# Design review: an antibody Fv against a Bacillaceae DUF2508 family protein

The target is a DUF2508 family protein from Bacillaceae, and the sequence below may be only one domain of it.

Target sequence: MEKSDLGFLKRQVRSIKMSRRKKEKVNEKIDEMMNAVEQSSMDNGKIMEQFQQILTIIKSEKKVPRYTTEKSSQHKWALSRIKRLYRQQKSNMG

The binder is an antibody Fv, a heavy-chain variable domain paired with a light-chain one.

Starting design: VH: DVKLQESGGGLVQPGGSLKLSCAASGFTFSNFDMSWVRQTPEKRLEWVAYIFSSGRTTYYPDTVKGRFTISRDNAKNTLYLQMNSLKEDTAMYYCARDLYSDTSPDEGAVWGAGTTVTVSS VL: DIQMTQSPSSLSASLGGKVTITCKASQDIDDYLAWYQHKPGKGPRLLIHYADTLEPGIPSRFSGSGSGRDYSFSISNLEPEDIATYYCLQEWEGWTFGGGTKLEIK

Here is the predicted structure of the unmutated complex.
């Protein structure tokens, strides 16, 4: 997991439709991961645990926003990109 | 046996201060966001403070911002509410665990039975 | 701030009957609406979150529906244990409870 991957993740989260509280919680976790990567203070396994917690928060949305709006389309694409990033990073661990 | 137990309520004069505590047991406290909610004498519920599982991010409505401080000690499984400059704050105060954890999308919300704060004028 | 208008403020119904409570938000809250039950001497109990998702351990006679600004909560097959005050809560931006509905069984 590189700092550029975390920057990409943070940008995708901007397009996720969820409550203000949940969005701020996800951003807090991303900032912690970015600091940890910069300082080499957290191993890849722990960084992936944080990423999994972010997915848990996003997946607590049991309904996908309606497809008929620009914002709902952006949400769907952003979520797909976040899931792809997770799979790539999990595959790189092993 | 998930349990939340509030304490520290009582009678206080206007302008006074009071600190509430909430002891948590039966779950991994450090994985959950926590909040304080109050019920007024008019039976309205009002969210008054919220804190992330990390302890670093907090939220308050304008009615209490600058007067109340939520905090947590994850090593002691305890949530706190410091209340200063008390005025129209008479209520039953509840400690509440959010339904989401850092590891699960729905573990259920849990509330304590509350502690009474009375601000006599 | 998001305002929540809950109706009715009180109601009375017969055992085995059905009641419906509504909440209207001052803006779209994107299904970020919960329903709580509150009995004297106890903490509030979450019944439904995200408009229609029943919490674990809550009987299926409780239900929620709605979207956008308009939300409904129903209890069917009313039982004596359902005597309580019920509140909606929006969590989209900040936190706002509805004014509550006191349910009595006649």
């Amino acid at each position: 997991m590189e700092k550029s991957d975390l920057g990409f993740l943070k940008r995708q989260v901007r397009s996720i439709k969820m409550s203000r509280r949940k969005k701020e919680k996800v951003n807090e976790k991303i900032d912690e991961m970015m600091n940890a990567v910069e300082q080499s203070s957290m191993d890849n396994g722990k960084i992936m645990e944080q990423f999994q917690q972010i997915l848990t928060i996003i997946k607590s949305e049991k309904k996908v926003p309606r497809y008929t709006t620009e914002k709902s389309s952006q949400h769907k694409w952003a979520l797909s990109r976040i899931k792809r990033l997770y799979r790539q990073q999990k595959s790189n661990m092993g | 046996d998930v349990k939340l137990q509030e304490s520290g309520g009582g009678l206080v004069q206007p302008g006074g201060s009071l600190k509430l505590s909430c002891a948590a047991s039966g779950f991994t406290f450090s994985n959950f966001d926590m909040s304080w909610v109050r019920q007024t004498p008019e039976k309205r519920l009002e969210w008054v403070a919220y804190i992330f599982s990390s302890g670093r991010t907090t939220y308050y409505p304008d009615t209490v911002k600058g007067r109340f401080t939520i905090s947590r000690d994850n090593a002691k499984n305890t949530l706190y509410l410091q209340m200063n400059s008390l005025k129209e704050d008479t209520a039953m105060y509840y400690c509440a665990r959010d339904l989401y954890s850092d590891t699960s999308p729905d573990e259920g919300a849990v509330w304590g039975a509350g502690t009474t704060v009375t601000v006599s004028s | 701030d998001i305002q929540m208008t809950q109706s009715p403020s009180s109601l009375s119904a017969s055992l085995g009957g059905k009641v419906t409570i509504t909440c209207k938000a001052s803006q779209d809250i994107d299904d970020y609406l919960a329903w709580y039950q509150h009995k004297p001497g106890k903490g509030p109990r979450l019944l439904i979150h995200y408009a229609d998702t029943l919490e674990p351990g809550i009987p299926s006679r409780f239900s929620g529906s709605g979207s956008g600004r308009d939300y409904s909560f129903s209890i069917s097959n009313l039982e004596p244990e359902d005597i309580a005050t019920y509140y909606c809560l929006q969590e989209w931006e900040g936190w706002t409870f509805g004014g509550g509905t006191k349910l009595e069984i006649k």

Residues are numbered sequentially along each chain, not by an antibody scheme. The structures and the verdicts on binding all come from computer prediction; nothing here has been tested in the lab.

The site is mostly helical and rich in charge. Target residues K17, R20, R21, K25, K29, K63 and R66 are basic, while E24, E28, E32 and E61 are acidic. In the starting model the heavy-chain covers the R21 to E32 stretch. Its F52 packs against R21, E24, K25 and E28, S54 and T57 hydrogen-bond to E28, and D102 forms salt bridges with K25 and K29. The light-chain covers K17 to R21 and E61 to K63, through residues such as D30, Y32, Y50, W92 and E93.

Each trial changes the best design so far, called the current lead, and is compared with it. A mutation is carried forward only if the trial produces a new lead.

## Trial 1: heavy-chain D102L

Seemingly, the D102L variant's predicted affinity for the target is lower than that of the current lead, which stays unchanged. In the lead, heavy-chain D102 sits in CDR-H3, forming salt bridges with target K25 and K29 and packing on Q53. The model gives no reliable placement for the mutant, so its new contacts cannot be read. A likely reason for the drop is that leucine has no charge to offer two lysines.

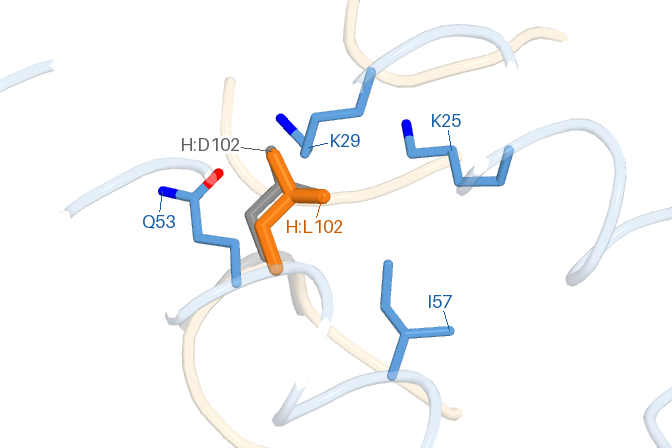
Heavy-chain D102L, old side chain gray and new one orange, with target residues K25, K29, Q53 and I57 in blue. Dashes in these pictures mark polar contacts in a single prediction; only those that persist from model to model count as bonds in the text.

## Trial 2: heavy-chain F52I

After F52I, the binder is predicted to hold on to the target far more loosely than the current lead does, and the mutation is dropped. Heavy-chain F52, in CDR-H2, lies across target R21, E24, K25 and E28. The variant's own pose is too uncertain to show what I52 touches. Isoleucine is also greasy, but it lacks the aromatic ring, which may be what this spot misses.

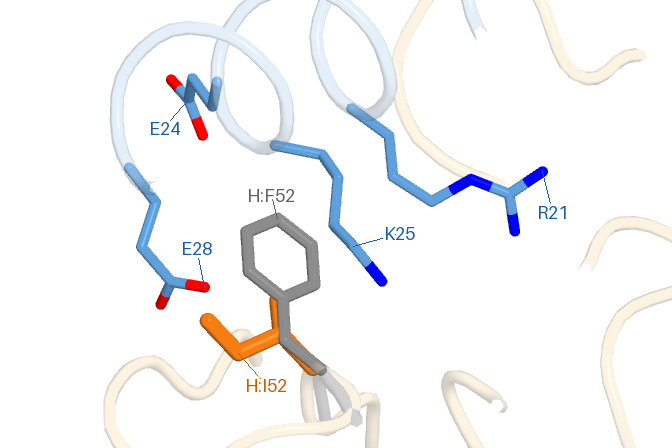
Heavy-chain F52I, with the variant laid onto the earlier design's pose, beside target residues R21, E24, K25 and E28.

## Trial 3: heavy-chain S104K and E107D with light-chain D30V

In this model, the three mutations together appear to leave the binder about as good at binding the target as before, so the lead stands. Light-chain D30, in CDR-L1, packs on target K17 and forms a salt bridge with it; V30 makes no steady contact here. In CDR-H3, residue 104 only grazes T56 before and after, and residue 107 has no lasting contact either way. Heavy-chain P105 also loses its packing on S60. Perhaps the K17 salt bridge contributes little overall, but with three changes made at once, opposing effects could be hidden.

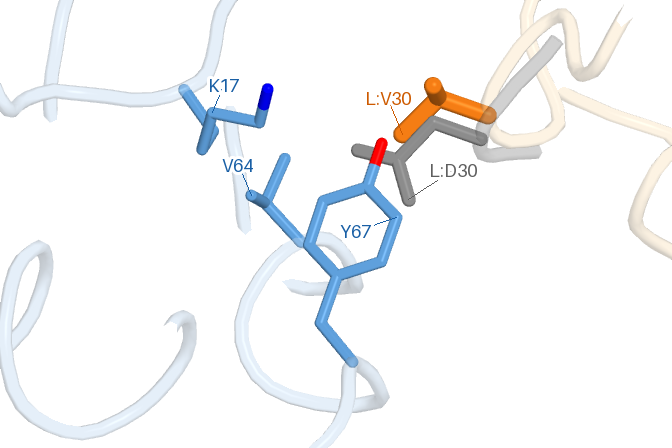
Light-chain D30V, with target residues K17, V64 and Y67.

## Trial 4: heavy-chain S54G

Given S54G, the model would expect binding that is greatly diminished, and the current lead is kept. Heavy-chain S54 is a small CDR-H2 residue that hydrogen-bonds to target E28. Glycine has no side chain with which to make that bond, which probably contributes to the loss. The mutant complex is not predicted with confidence, so what else shifts is unknown.

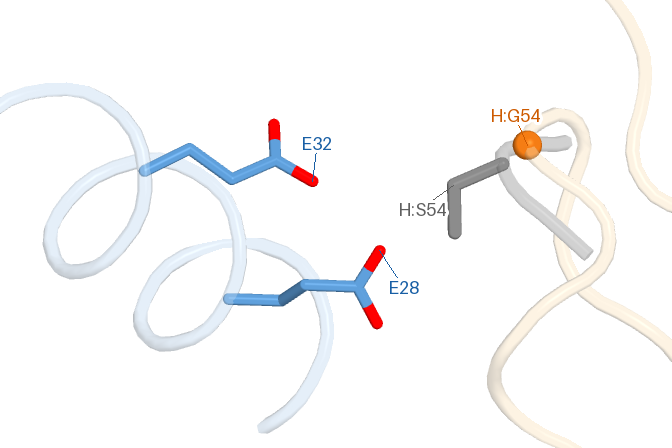
Heavy-chain S54G, with target residues E28 and E32.

## Trial 5: light-chain D30V, Y32H and Y50D

The combined effect of D30V, Y32H and Y50D on predicted binding, judged against the current lead, is an improvement, and all three are carried forward. V30 now packs on target Y67 in place of D30's contacts with K17. Y32 had packed on M18, S19, K22 and E61, with hydrogen bonds to E61 and the backbone of S19; H32 keeps only the bond to E61. In CDR-L2, Y50 had packed on K62 and K63 and bonded to K63's backbone, whereas D50 bonds to K63 through its own backbone. Nearby, light-chain D31 gains packing on K63.

Many contacts disappear, yet the prediction improves. An acidic residue beside two lysines may help, but the trial cannot divide the credit among the three.

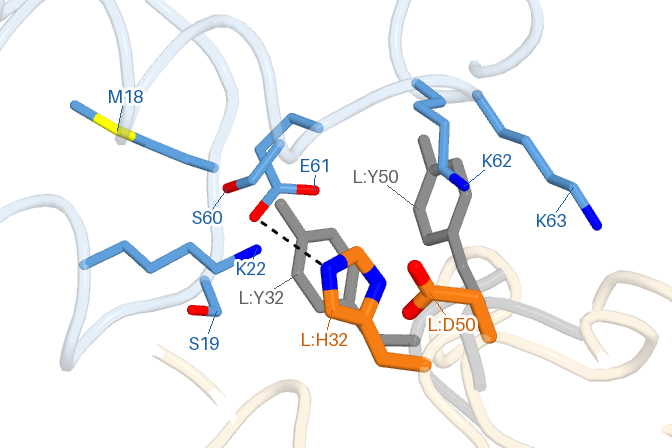
Light-chain Y32H and Y50D, with target residues M18, S19, K22, S60, E61, K62 and K63.

## Trial 6: heavy-chain F52V

Seemingly, the F52V variant's predicted affinity for the target is far lower than that of the current lead, which remains in place. In this lead, heavy-chain F52 packs on target E24, K25 and E28. No dependable pose emerges for V52. Valine is smaller than phenylalanine and has no ring, so it probably cannot cover the same surface.

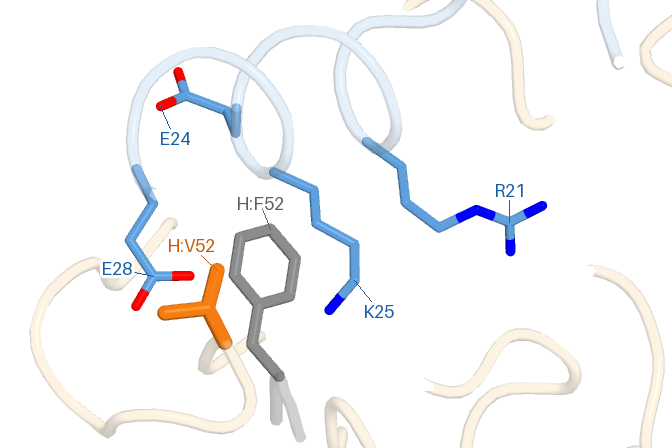
Heavy-chain F52V, with target residues R21, E24, K25 and E28.

## Trial 7: heavy-chain D102K

After D102K, the binder is expected to hold on to the target more loosely than the current lead does, so the mutation is not kept. Heavy-chain D102 forms salt bridges with target K25 and K29, while K102 finds no steady partner. Heavy-chain Y100 picks up packing on K22, which does not make up the difference. The likely cause is charge: lysine places a positive group where the target is already positive.

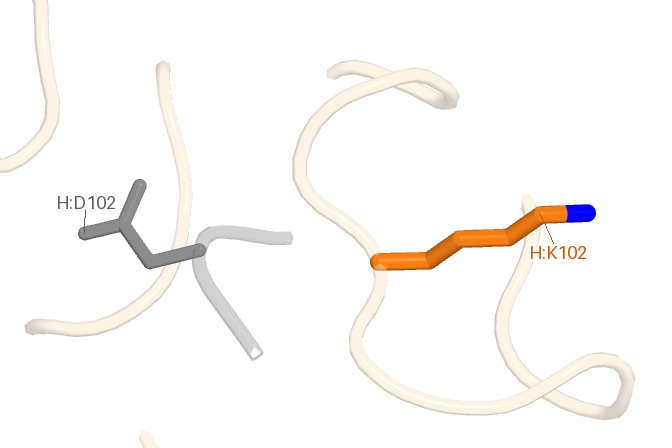
Heavy-chain D102K, with the old binder laid onto the new pose; no target residue is close enough to be drawn.

## Trial 8: light-chain A51T

In this model, A51T appears to leave the binder no better or worse at binding the target, and the lead is unchanged. Light-chain A51, in CDR-L2, has no lasting contact with the target, and T51 makes only marginal contact with K63. A small residue replaced by another small one at the edge of the interface plausibly changes little.

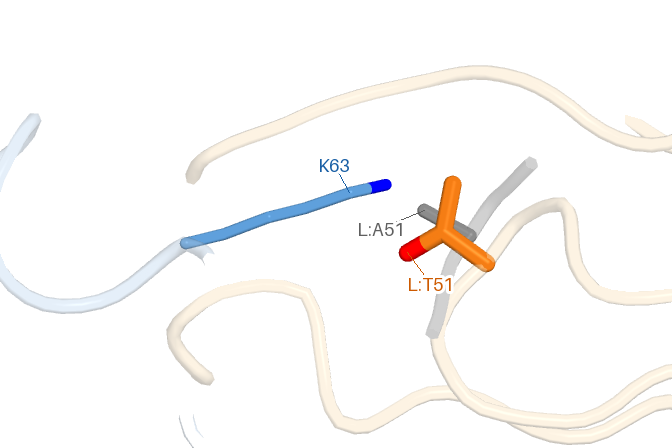
Light-chain A51T, with target residue K63.

## Trial 9: light-chain H32E

Given H32E, the model would expect binding that is severely diminished, and H32 stays. In the current lead, light-chain H32 hydrogen-bonds to target E61. The mutant's position is not resolved with any confidence. Glutamate would bring a second negative charge towards E61, and repulsion between the two is a reasonable explanation.

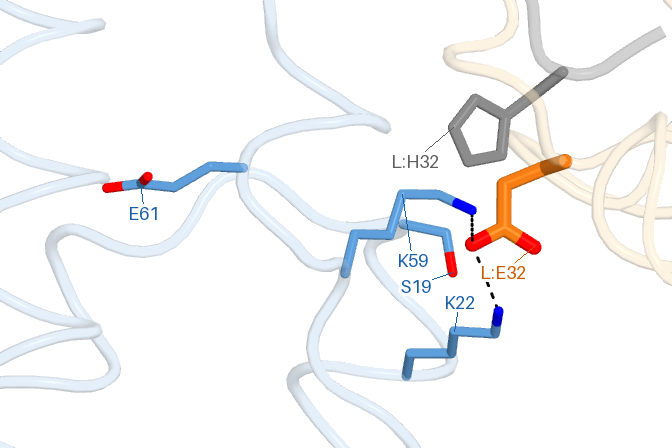
Light-chain H32E, with target residues S19, K22, K59 and E61.

## Trial 10: heavy-chain Y50L

The effect of Y50L on predicted binding, judged against the current lead, is an improvement, and L50 joins the lead. Heavy-chain Y50, in CDR-H2, both packs on target R21 and hydrogen-bonds to it; L50 keeps the packing and gives up the bond. Around it, heavy-chain D33 gains a salt bridge with R21, and D98 now packs on R21. Possibly the smaller, nonpolar leucine leaves R21 freer to pair with the neighboring acids.

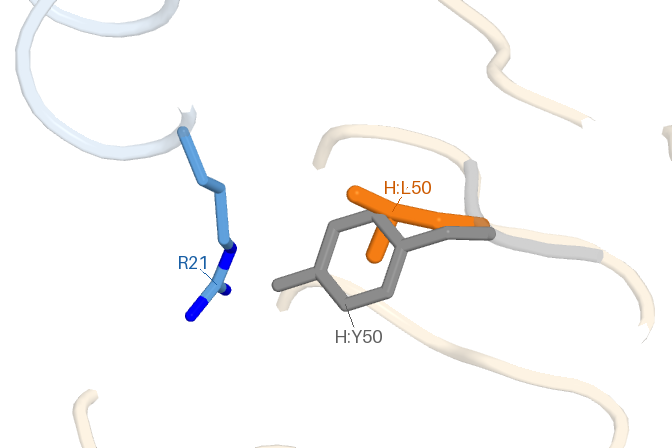
Heavy-chain Y50L, with target residue R21.

## Trial 11: light-chain E93D

Seemingly, the E93D variant's predicted affinity for the target is higher than that of the current lead, and D93 is carried forward. Light-chain residue 93, in CDR-L3, packs on target R20 and forms a salt bridge with it both before and after. The new contacts appear in CDR-L1, where D28 and D31 pack on Y67 and V30 packs on V64. Aspartate keeps the charge on a shorter side chain, but the contacts do not show how that would bring CDR-L1 closer.

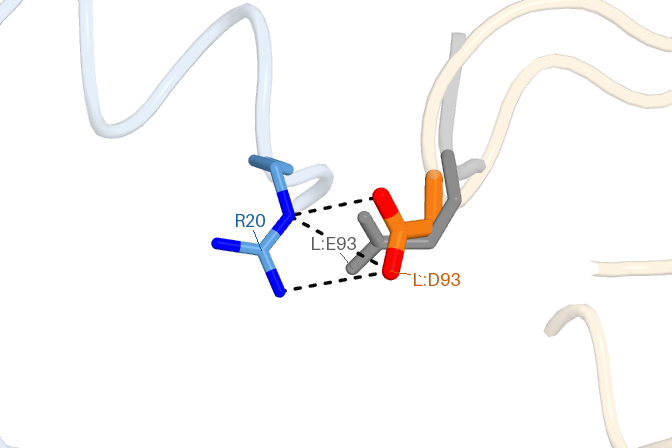
Light-chain E93D, with target residue R20.

## Trial 12: light-chain D28F

After D28F, the binder is predicted to hold on to the target more loosely than the current lead does, and D28 is retained. Light-chain D28 packs on target Y67, but F28 hardly reaches it, so the two aromatic rings gain nothing from each other. Light-chain V30 also loses its packing on K17. Removing a negative charge near basic K63 and R66 may add to the cost, although D28 itself forms no salt bridge.

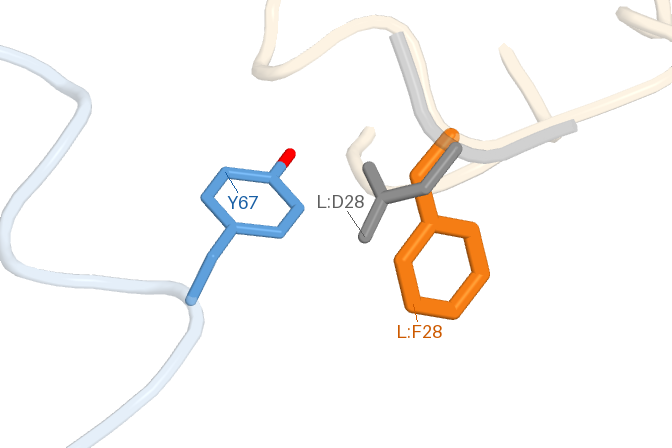
Light-chain D28F, with target residue Y67.

## Trial 13: heavy-chain D102L with light-chain H32K and D50Y

In this model, the three mutations together appear to leave the binder much worse at binding the target, and none is kept. Heavy-chain L102 trades D102's salt bridge with K25 for packing on Q53 and I57. Light-chain K32 replaces a hydrogen bond to E61 with a salt bridge. Light-chain Y50 hydrogen-bonds to K22 and the backbone of S60 and packs on K62, while D50's contacts with K63 go.

Elsewhere, heavy-chain Y59 loses its bond to E24, and light-chain D28 and V30 lose their packing on Y67 and K17. Two of the three changes remove an acid from a lysine-rich surface, a plausible cause, but the trial cannot apportion the damage.

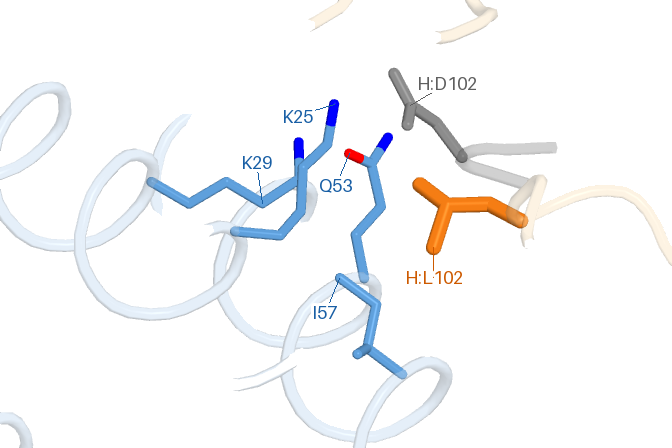
Heavy-chain D102L, with target residues K25, K29, Q53 and I57.

## Trial 14: heavy-chain L50Y and D102L with light-chain D50Y

Given L50Y, D102L and D50Y together, the model would expect binding that is diminished, so the lead holds. Heavy-chain Y50 regains a hydrogen bond to target R21 and still packs on it. Heavy-chain L102 packs on K22 but gives up the salt bridge with K25. Light-chain Y50 bonds to the backbone of S60 and keeps its own backbone bond to K63, without the packing there.

Light-chain D28, V30 and G68 lose their contacts with Y67, K17 and Y67 respectively. Again two acids are lost near lysines, which may matter more than the recovered bond, though the three effects stay entangled.

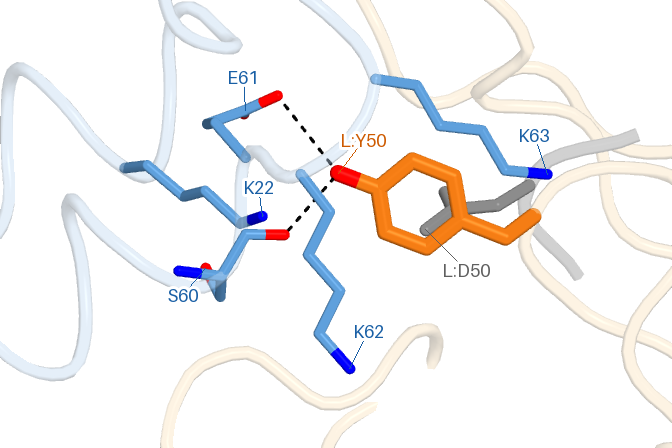
Light-chain D50Y, with target residues K22, S60, E61, K62 and K63.

## Trial 15: light-chain D50Y

The effect of D50Y on predicted binding, judged against the current lead, is a reduction, and D50 stays. This trial tests the change alone. Light-chain Y50 hydrogen-bonds to target K22 and to the backbone of S60, and its own backbone still bonds to K63. Against that, it loses its packing on K63, V30 loses K17, and G68 loses its backbone bond to Y67. More hydrogen bonds do not bring a better prediction here; the missing negative charge beside K63 is a likely factor.

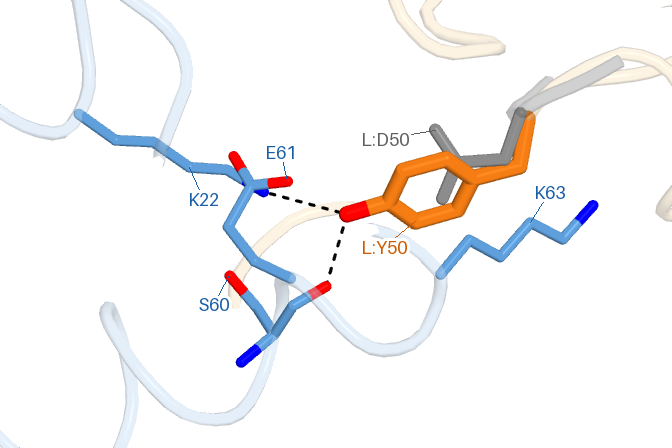
Light-chain D50Y, with target residues K22, S60, E61 and K63.

## Trial 16: heavy-chain F52Y

Seemingly, the F52Y variant's predicted affinity for the target is far lower than that of the current lead, which keeps F52. Heavy-chain F52 packs on target R21, E24, K25 and E28, and the model offers no trustworthy placement for Y52. Tyrosine retains the ring, so aromaticity alone is not enough. The added hydroxyl, polar and slightly larger, may be what this packed position does not accept.

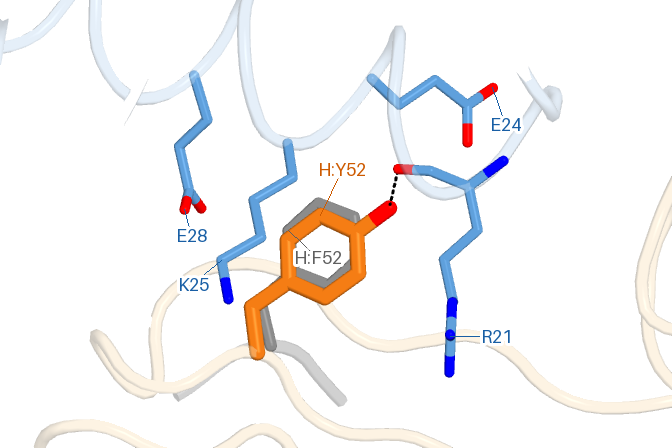
Heavy-chain F52Y, with target residues R21, E24, K25 and E28.

## The final design

The best design overall is the lead from trial 11. It carries heavy-chain Y50L and light-chain D30V, Y32H, Y50D and E93D, and is predicted to bind far better than the starting design.

Final design: VH: DVKLQESGGGLVQPGGSLKLSCAASGFTFSNFDMSWVRQTPEKRLEWVALIFSSGRTTYYPDTVKGRFTISRDNAKNTLYLQMNSLKEDTAMYYCARDLYSDTSPDEGAVWGAGTTVTVSS VL: DIQMTQSPSSLSASLGGKVTITCKASQDIVDHLAWYQHKPGKGPRLLIHDADTLEPGIPSRFSGSGSGRDYSFSISNLEPEDIATYYCLQEWDGWTFGGGTKLEIK

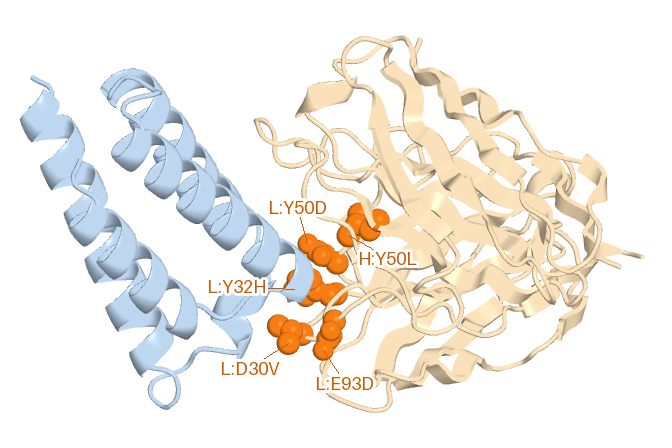
The whole final complex, target pale blue and binder pale orange, with the side chains that differ from the start as orange spheres.

## What this target wants from a binder

The predictions favor a heavy-chain anchored by F52. Isoleucine, valine and tyrosine there are all predicted to cost a great deal, so the position seems to need a ring without a hydroxyl. S54 should stay, since even trimming it to glycine is predicted to be very costly next to E28. At heavy-chain 50, leucine against R21 is favored over tyrosine, with D33 and D98 supplying the charge.

Acids suit the basic patches. Heavy-chain D102 faces K25, and both leucine and lysine are predicted to be worse there. Light-chain D93 pairs with R20 and is favored over the longer glutamate. Light-chain D50 beside K63 is favored over tyrosine, as the single change shows, and D28 near Y67 over phenylalanine. In the final model, light-chain D31 also forms salt bridges with K63 and R66, though it has never been varied.

Light-chain 32 faces an acid, E61, so a negative charge is best avoided. Histidine arrives there only as part of a favorable trio, and lysine is tried only within an unfavorable one, so neither has been judged alone. V30 likewise has no isolated test, though its packing on K17, V64 and Y67 in the final model fits a nonpolar side chain.

The broad lesson is to match charge to each patch and to protect the packing at F52. Extra hydrogen bonds are a poor guide by themselves: tyrosine brings them at light-chain 50, and the prediction still gets worse.